The starting design was a nanobody (VHH) set against the helices of a DUF465 domain-containing protein from Acidobacteriota.

Target sequence: MPESANGPDSGFRPLDKHAMDMSTADPVRDELLRTSQQFRDLVNQHAEHEKRLSELQHLSFPSDEEQNEETVLKRQKLAIKDEIYAMMHHAQAGH

Starting nanobody: DVQLVESGGGLVQPGGSLRLSCAASESIRSINLMAWYRQGPGEQRELVAVINRTGIPTYADSVKGRFTISRDNAKNMVYLLMSNLRPEDTAVYYCNRLRRKPWGQGTQVTVSS

Backbone model:
Amino acid sequence: MPESANGPDSGFRPLDKHAMDMSTADPVRDELLRTSQQFRDLVNQHAEHEKRLSELQHLSFPSDEEQNEETVLKRQKLAIKDEIYAMMHHAQAGH
Amino acid sequence: DVQLVESGGGLVQPGGSLRLSCAASESIRSINLMAWYRQGPGEQRELVAVINRTGIPTYADSVKGRFTISRDNAKNMVYLLMSNLRPEDTAVYYCNRLRRKPWGQGTQVTVSS
């Protein structure tokens, strides 16, 4: 039987949760930023993709190439975010 | 202007593996998104895999779990390791920058059934 554990804090919205996960101060994230070049590279790459996506999303009449780039960058940004969270989760579980 | 040359195609049985190579004529270090595409007989060209400047890949759903894209910036190479190949993977495979035309010659992959 699944364990029933309900917290009063479970009412947050997905969009707010998504944004907080990437930019919220977190001791594990801060430690990984100090100690892992791999982690820093991922965070920088995520920021680069966000910047380029913002530029593309402000275009009034994007070309087919720009639309394709936007789609690819959205998938890439998600993949990078997943790897960042995997590293953070591993660091929490291991030490 | 970067020249990209695909190689490594061939005839393979279903379930087999191939590694495709893409050789660049100049540094790819500054090129953010490199990609493999394919075009089967009578089909439109489709995106297969993309890899960014630091090595994070994304894949078309049809190849996820079977194909691995990688890049070696020091050697100016991009690779596509294809495993568990199926007849429907038969196509000409092309390497390109995501935002770039024209296309190279491609490399033929034929999975015999």

All structures and outcomes here came from computational prediction, and binding was never measured. Residues are numbered sequentially along each chain, not by an antibody scheme.

The binder's CDR2 supplied most of the contacts. Its Val50 rested on target Val72, Ile56 on Ala79 and Ile80, and Thr58 on Arg75 and Gln76. Target Gln76 formed hydrogen bonds with binder Asn52, Thr58 and the backbone of Ile56, while target Gln45 did so with Asn32 and Thr54. Salt bridges joined binder Arg53, Asp61 and Arg99 to target Glu48, Arg75 and Glu69, respectively.

## Trial 1: Position 33

The first mutation put tryptophan in place of Leu33, a CDR1 residue that grazed target Leu73 and Gln76. It was predicted to weaken binding relative to the start, which remained the parent sequence, meaning the best design so far. No reliable pose emerged, although the large indole may have been hard to accommodate.

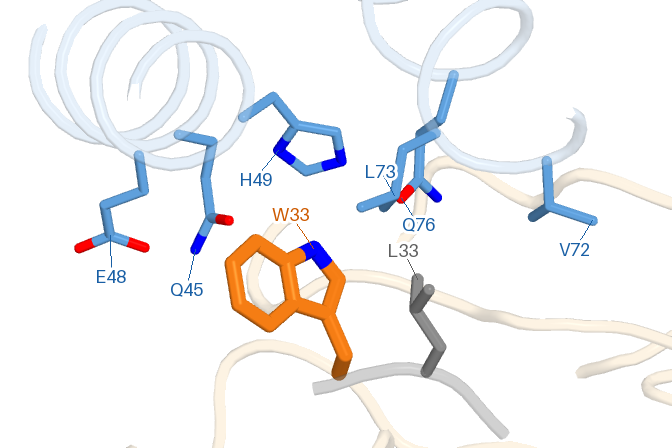
Tryptophan in place of Leu33, with the old side chain gray, the new one orange, and target residues including Leu73 and Gln76 blue. Only one of the repeated predictions is pictured each time, with dashes for its possible hydrogen bonds; the discussion ignores those that don't recur across predictions.

## Trial 2: Position 98

In CDR3, arginine was tried in place of Leu98, which lightly touched target Glu69 and Val72. The variant was a poorer predicted binder and could not be placed with confidence. A nearby glutamate was evidently not enough to make a positive charge useful here.

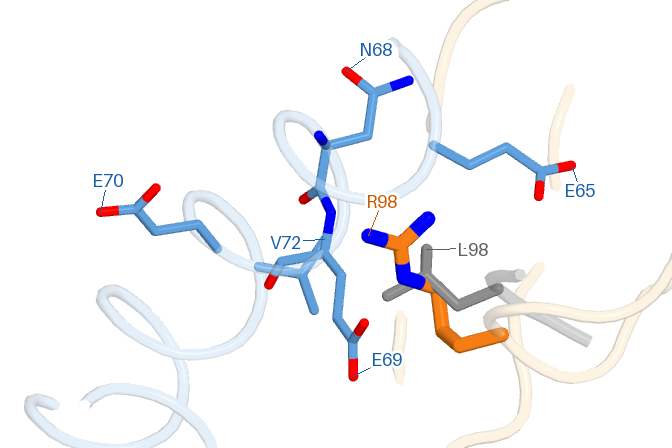
Arginine in place of Leu98, near target Glu69 and Val72.

## Trial 3: Position 51

Phenylalanine went in place of Ile51, a CDR2 residue with no consistent target contact. Predicted binding was about the same, and the parent sequence was retained. The new residue only brushed target Gln76, probably too little contact to matter.

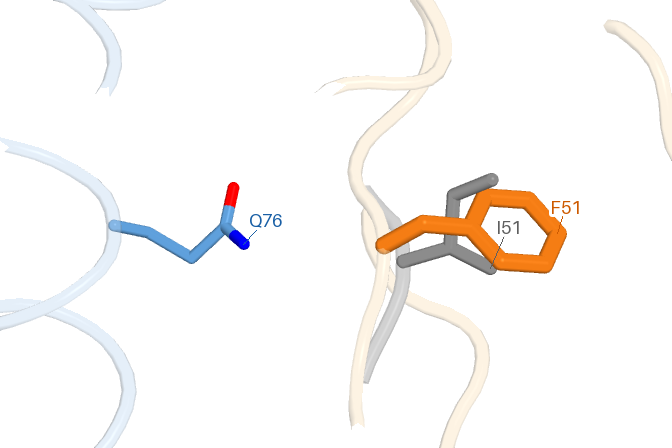
Phenylalanine in place of Ile51, with target Gln76.

## Trial 4: Positions 33 and 56

This trial combined serine in place of Leu33 with tyrosine in place of Ile56. The leucine had grazed target Leu73 and Gln76, while the isoleucine lay against Ala79 and Ile80 and made a backbone hydrogen bond to Gln76. The pair was predicted to impair binding. No dependable pose was available, and neither mutation could be blamed individually.

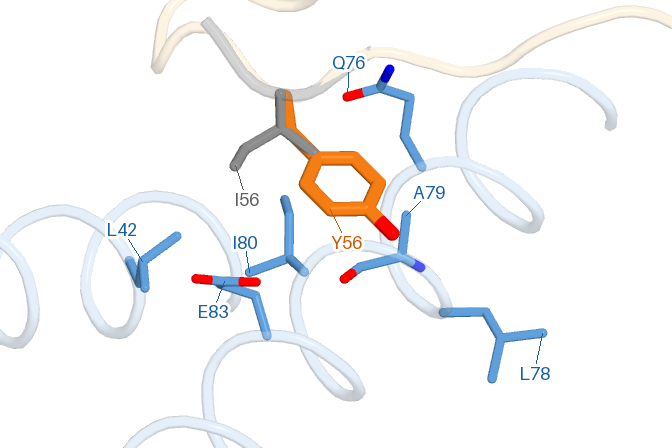
Tyrosine in place of Ile56, overlaid on the earlier pose near target Gln76, Ala79 and Ile80.

## Trial 5: Leucine at 50

Leucine in place of Val50 lengthened the CDR2 side chain that rested on target Val72. This was predicted to weaken binding, and the arrangement of the complex became uncertain. Since leucine is also hydrophobic, size or shape was the likelier problem.

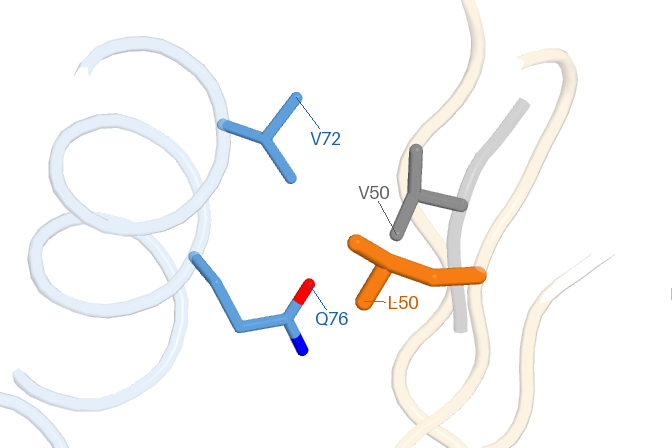
Leucine in place of Val50, beside target Val72 and Gln76.

## Trial 6: Methionine at 50

Methionine in place of Val50 brought a flexible, unbranched chain to the same contact with target Val72. The result was a poorer predicted binder with no trustworthy pose. Flexibility apparently did not make up for losing valine's compact shape.

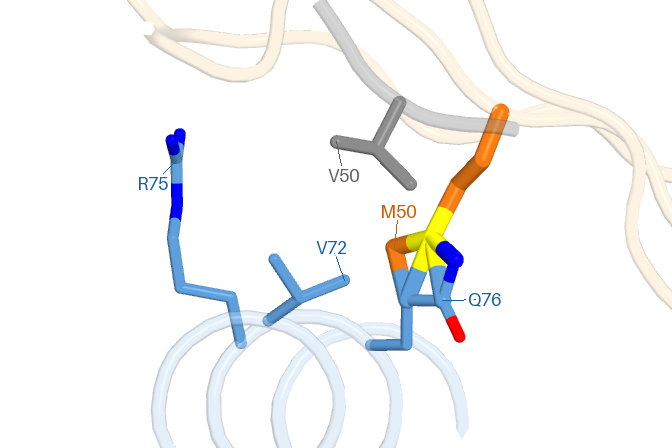
Methionine in place of Val50, with target Val72, Arg75 and Gln76.

## Trial 7: Glutamate at 50

Glutamate in place of Val50 introduced a charge where the binder met target Val72. It was predicted to be damaging, and the complex was again poorly defined. Burying a carboxylate is costly, but all three replacements were also longer than valine, suggesting that space was limited.

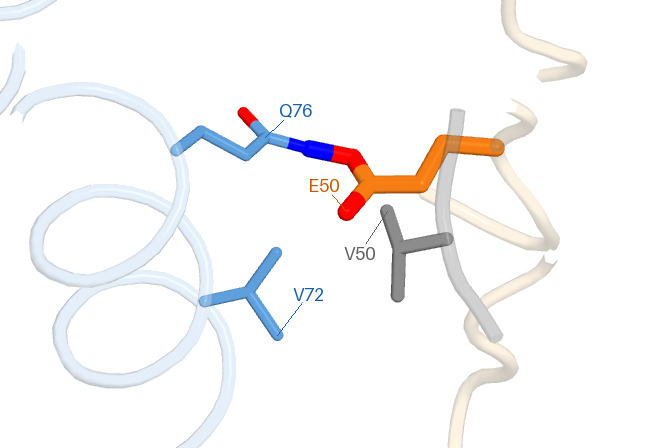
Glutamate in place of Val50, near target Val72 and Gln76.

## Trial 8: Position 57

Tyrosine was put in place of Pro57, a CDR2 residue in marginal contact with target Gln76. The mutation was predicted to be tolerated, with no clear gain, and was not kept. The tyrosine only skimmed target Gln76 and Ala79, while packing against Gln45 passed from binder Asn52 to Thr54, plausibly an even trade.

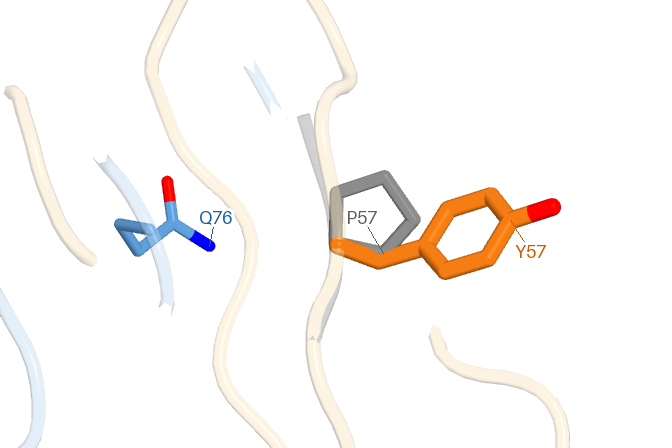
Tyrosine in place of Pro57, with target Gln76.

## Trial 9: Position 33

Arginine in place of Leu33 set a long, charged side chain where leucine had just reached target Leu73 and Gln76. It was predicted to impair binding. The variant had no convincing pose, so contacts could not explain the loss.

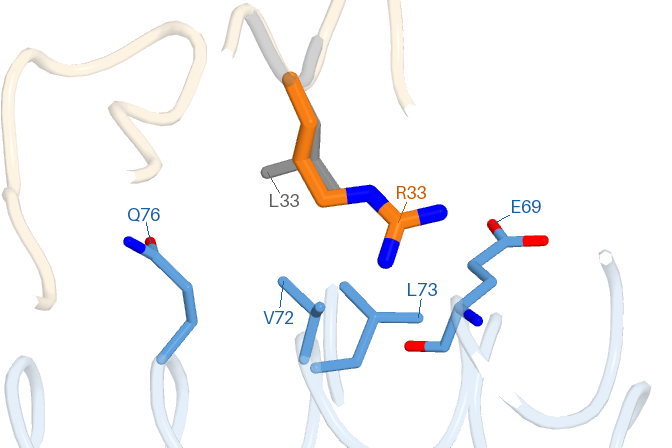
Arginine in place of Leu33, overlaid on the earlier pose with target Glu69, Val72, Leu73 and Gln76.

## Trial 10: Positions 98 and 99

CDR3 received glutamate in place of Leu98 and lysine in place of Arg99. The leucine had brushed target Glu69 and Val72. The arginine had formed a salt bridge with Glu69 while lying against the target's like-charged Arg52. Predicted binding hardly changed, and neither mutation was kept.

Binder Glu98 only grazed target Glu69 and Lys99 made no stable contact, but framework Tyr37 gained a hydrogen bond to target Asn68. That bond and reduced repulsion may have offset the lost salt bridge.

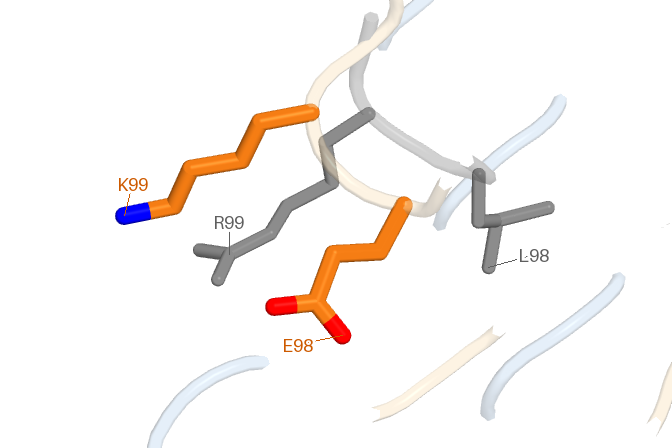
Glutamate in place of Leu98 and lysine in place of Arg99, with the old binder overlaid on the new pose and no target residue close enough to draw.

## Trial 11: Position 54

Tyrosine was tried in place of Thr54, which hydrogen-bonded to target Gln45. It was predicted to be neutral for binding, so the parent sequence stood. The tyrosine lay against target Asp41 and Gln45, and binder Tyr37 gained a hydrogen bond to target Asn68. These gains may have balanced the loss of both the threonine's bond and binder Asn52's packing against Gln45.

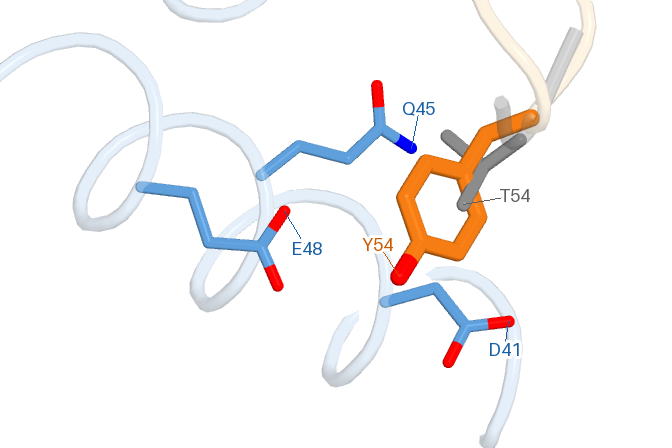
Tyrosine in place of Thr54, near target Asp41, Gln45 and Glu48.

## Trial 12: Positions 33 and 53

Isoleucine in place of Leu33 came with lysine in place of Arg53. The leucine had lightly touched target Leu73 and Gln76, and the arginine had formed a salt bridge with Glu48. Together the mutations were predicted to improve binding, and both entered the parent sequence.

Ile33 settled against target His49 and Lys53 against Gln45. Closer packing on this helix may have outweighed the lost salt bridge, though the two contributions could not be separated.

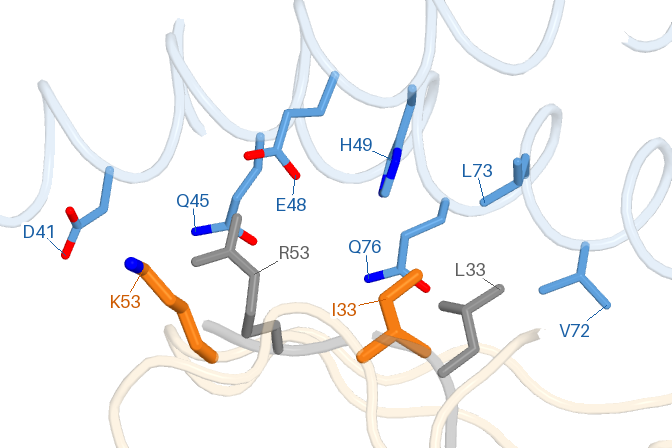
Isoleucine in place of Leu33 and lysine in place of Arg53, with target residues including Gln45, Glu48 and His49.

## Trial 13: Position 54

Serine went in place of Thr54, which in the new parent sequence only skimmed target Asp41, Leu42 and Gln45. The variant was a better predicted binder and was carried forward. Ser54 formed a hydrogen bond with Gln45, perhaps because removing threonine's methyl group let the hydroxyl approach at a better angle.

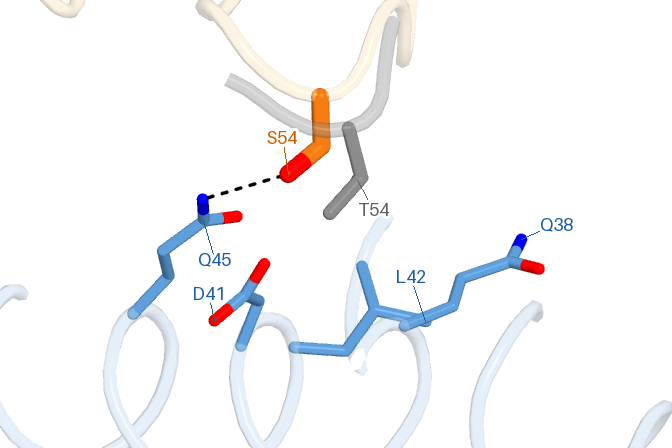
Serine in place of Thr54, with target Gln38, Asp41, Leu42 and Gln45.

## Trial 14: Position 99

Glycine in place of Arg99 removed a side chain that paired with target Glu69 but also sat near the positive Arg52. This was predicted to weaken binding and was not kept. Gly99 had no persistent target contact. The lost salt bridge may have mattered, but its loss had been tolerated in trial 10, so added loop flexibility or a lack of compensating contacts may also have contributed.

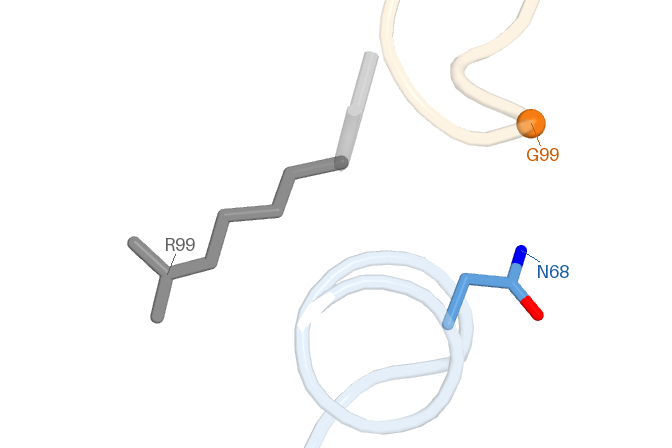
Glycine in place of Arg99, with target Asn68 and the old binder overlaid on the new pose.

## Trial 15: Position 32

Glutamine in place of Asn32 added one methylene to a CDR1 residue that by then only brushed target Gln45 and His49. The mutation was predicted to strengthen binding greatly and joined the parent sequence.

Gln32 lay against target Asp41 and Gln45 and hydrogen-bonded to both, probably thanks to its longer reach. The pose also shifted. Binder Ile33 met target Gln45, framework Gln44 met target Glu65, and the backbone of binder Leu47 bonded to target Asn68. In exchange, target Gln76 lost its packing with Ile33 and its hydrogen bond with Asn52, and target Val72 lost its packing with Val50. The gain may therefore have reflected the whole rearrangement.

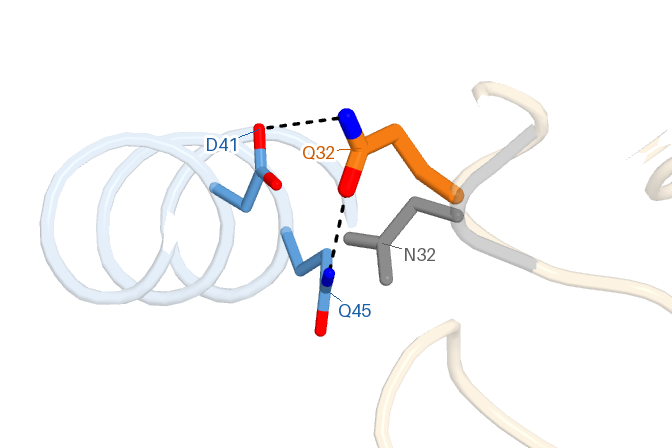
Glutamine in place of Asn32, beside target Asp41 and Gln45, with the old binder overlaid on the new pose.

## Trial 16: Position 58

Alanine was put in place of Thr58, which rested against target Val72, Arg75 and Gln76. It was predicted to be advantageous and was adopted. Ala58 still touched Arg75 and Gln76, while binder Val50 regained its packing with target Val72, and Ile56 with Ala79 and Ile80. The smaller side chain probably let CDR2 sit closer to the helix.

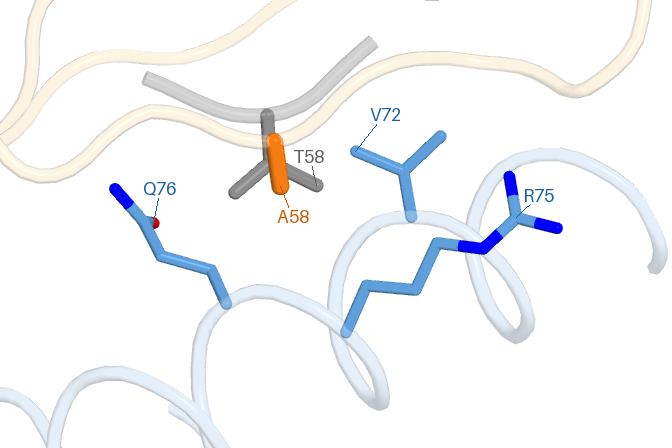
Alanine in place of Thr58, with target Val72, Arg75 and Gln76.

## Trial 17: Position 98

Aspartate went in place of Leu98, then in slight contact with target His49 and Leu73. The variant was a far poorer predicted binder and was dropped. With no reliable pose the cause stayed uncertain, though a carboxylate may have been unfavorable beside the hydrophobic Leu73.

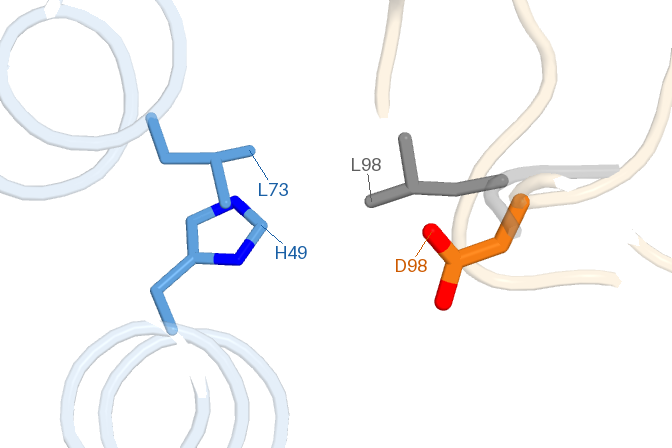
Aspartate in place of Leu98, overlaid on the earlier pose near target His49 and Leu73.

## Trial 18: Position 58

Asparagine in place of Ala58 brought an amide to the contact with target Arg75 and Gln76. It was predicted to impair binding severely and was not kept. Asn58 retained both contacts and added a hydrogen bond to Gln76, while binder Ile33 and Arg99 gained packing with target His49 and Glu69, respectively. However, binder Ile56 lost its packing with target Ala79 and Ile80. As with threonine, the extra bulk may have held CDR2 away from that hydrophobic patch.

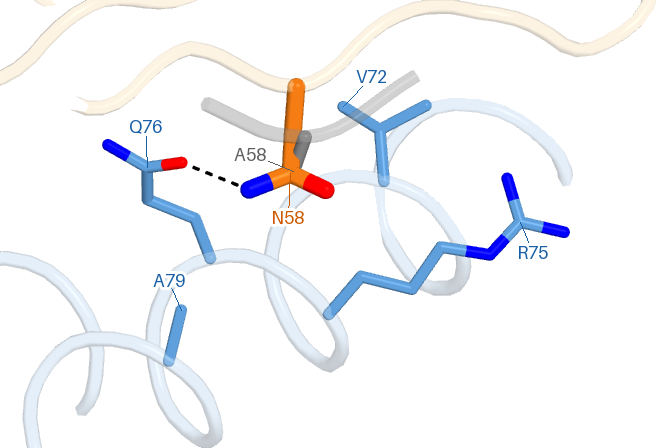
Asparagine in place of Ala58, with target Val72, Arg75, Gln76 and Ala79.

## The resulting design

The best design came from trial 16 and was a far better predicted binder than the start, with a confidently modelled interface. It carried five new residues: Gln32, Ile33, Lys53, Ser54 and Ala58.

Final sequence: DVQLVESGGGLVQPGGSLRLSCAASESIRSIQIMAWYRQGPGEQRELVAVINKSGIPAYADSVKGRFTISRDNAKNMVYLLMSNLRPEDTAVYYCNRLRRKPWGQGTQVTVSS

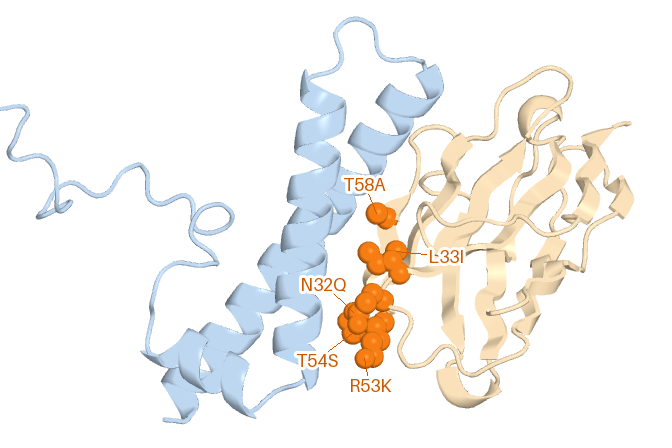
The whole final complex, with the target pale blue, the binder pale orange and the side chains that differ from the start as orange spheres.

Around target Asp41 and Gln45, the predictions favored polar binder groups with suitable reach, above all glutamine at 32, supported by a small hydroxyl at 54. Ile33 and Lys53 were favored as a pair, and ended up packing against Gln45 and forming a salt bridge with Asp41, respectively.

Along the target helix bearing Val72 to Ile80, they favored compact, nonpolar side chains: valine at 50 and alanine at 58, leaving Ile56 seated on Ala79 and Ile80. Binder Arg99 and Asp61 supplied salt bridges to target Glu69 and Arg75, and the backbones of Leu47, Ile56 and Tyr59 bonded to target Asn68, Gln76 and Arg75. Positions 47, 59 and 61 were never varied.

The predictions argued against longer side chains at 50, tryptophan or arginine at 33, arginine or aspartate at 98, glycine at 99 and asparagine at 58. Aromatic rings at 51, 54 and 57 brought no clear benefit. Overall, they favored small adjustments of fit over added bulk, and close hydrophobic packing by CDR2 over an extra hydrogen bond at 58.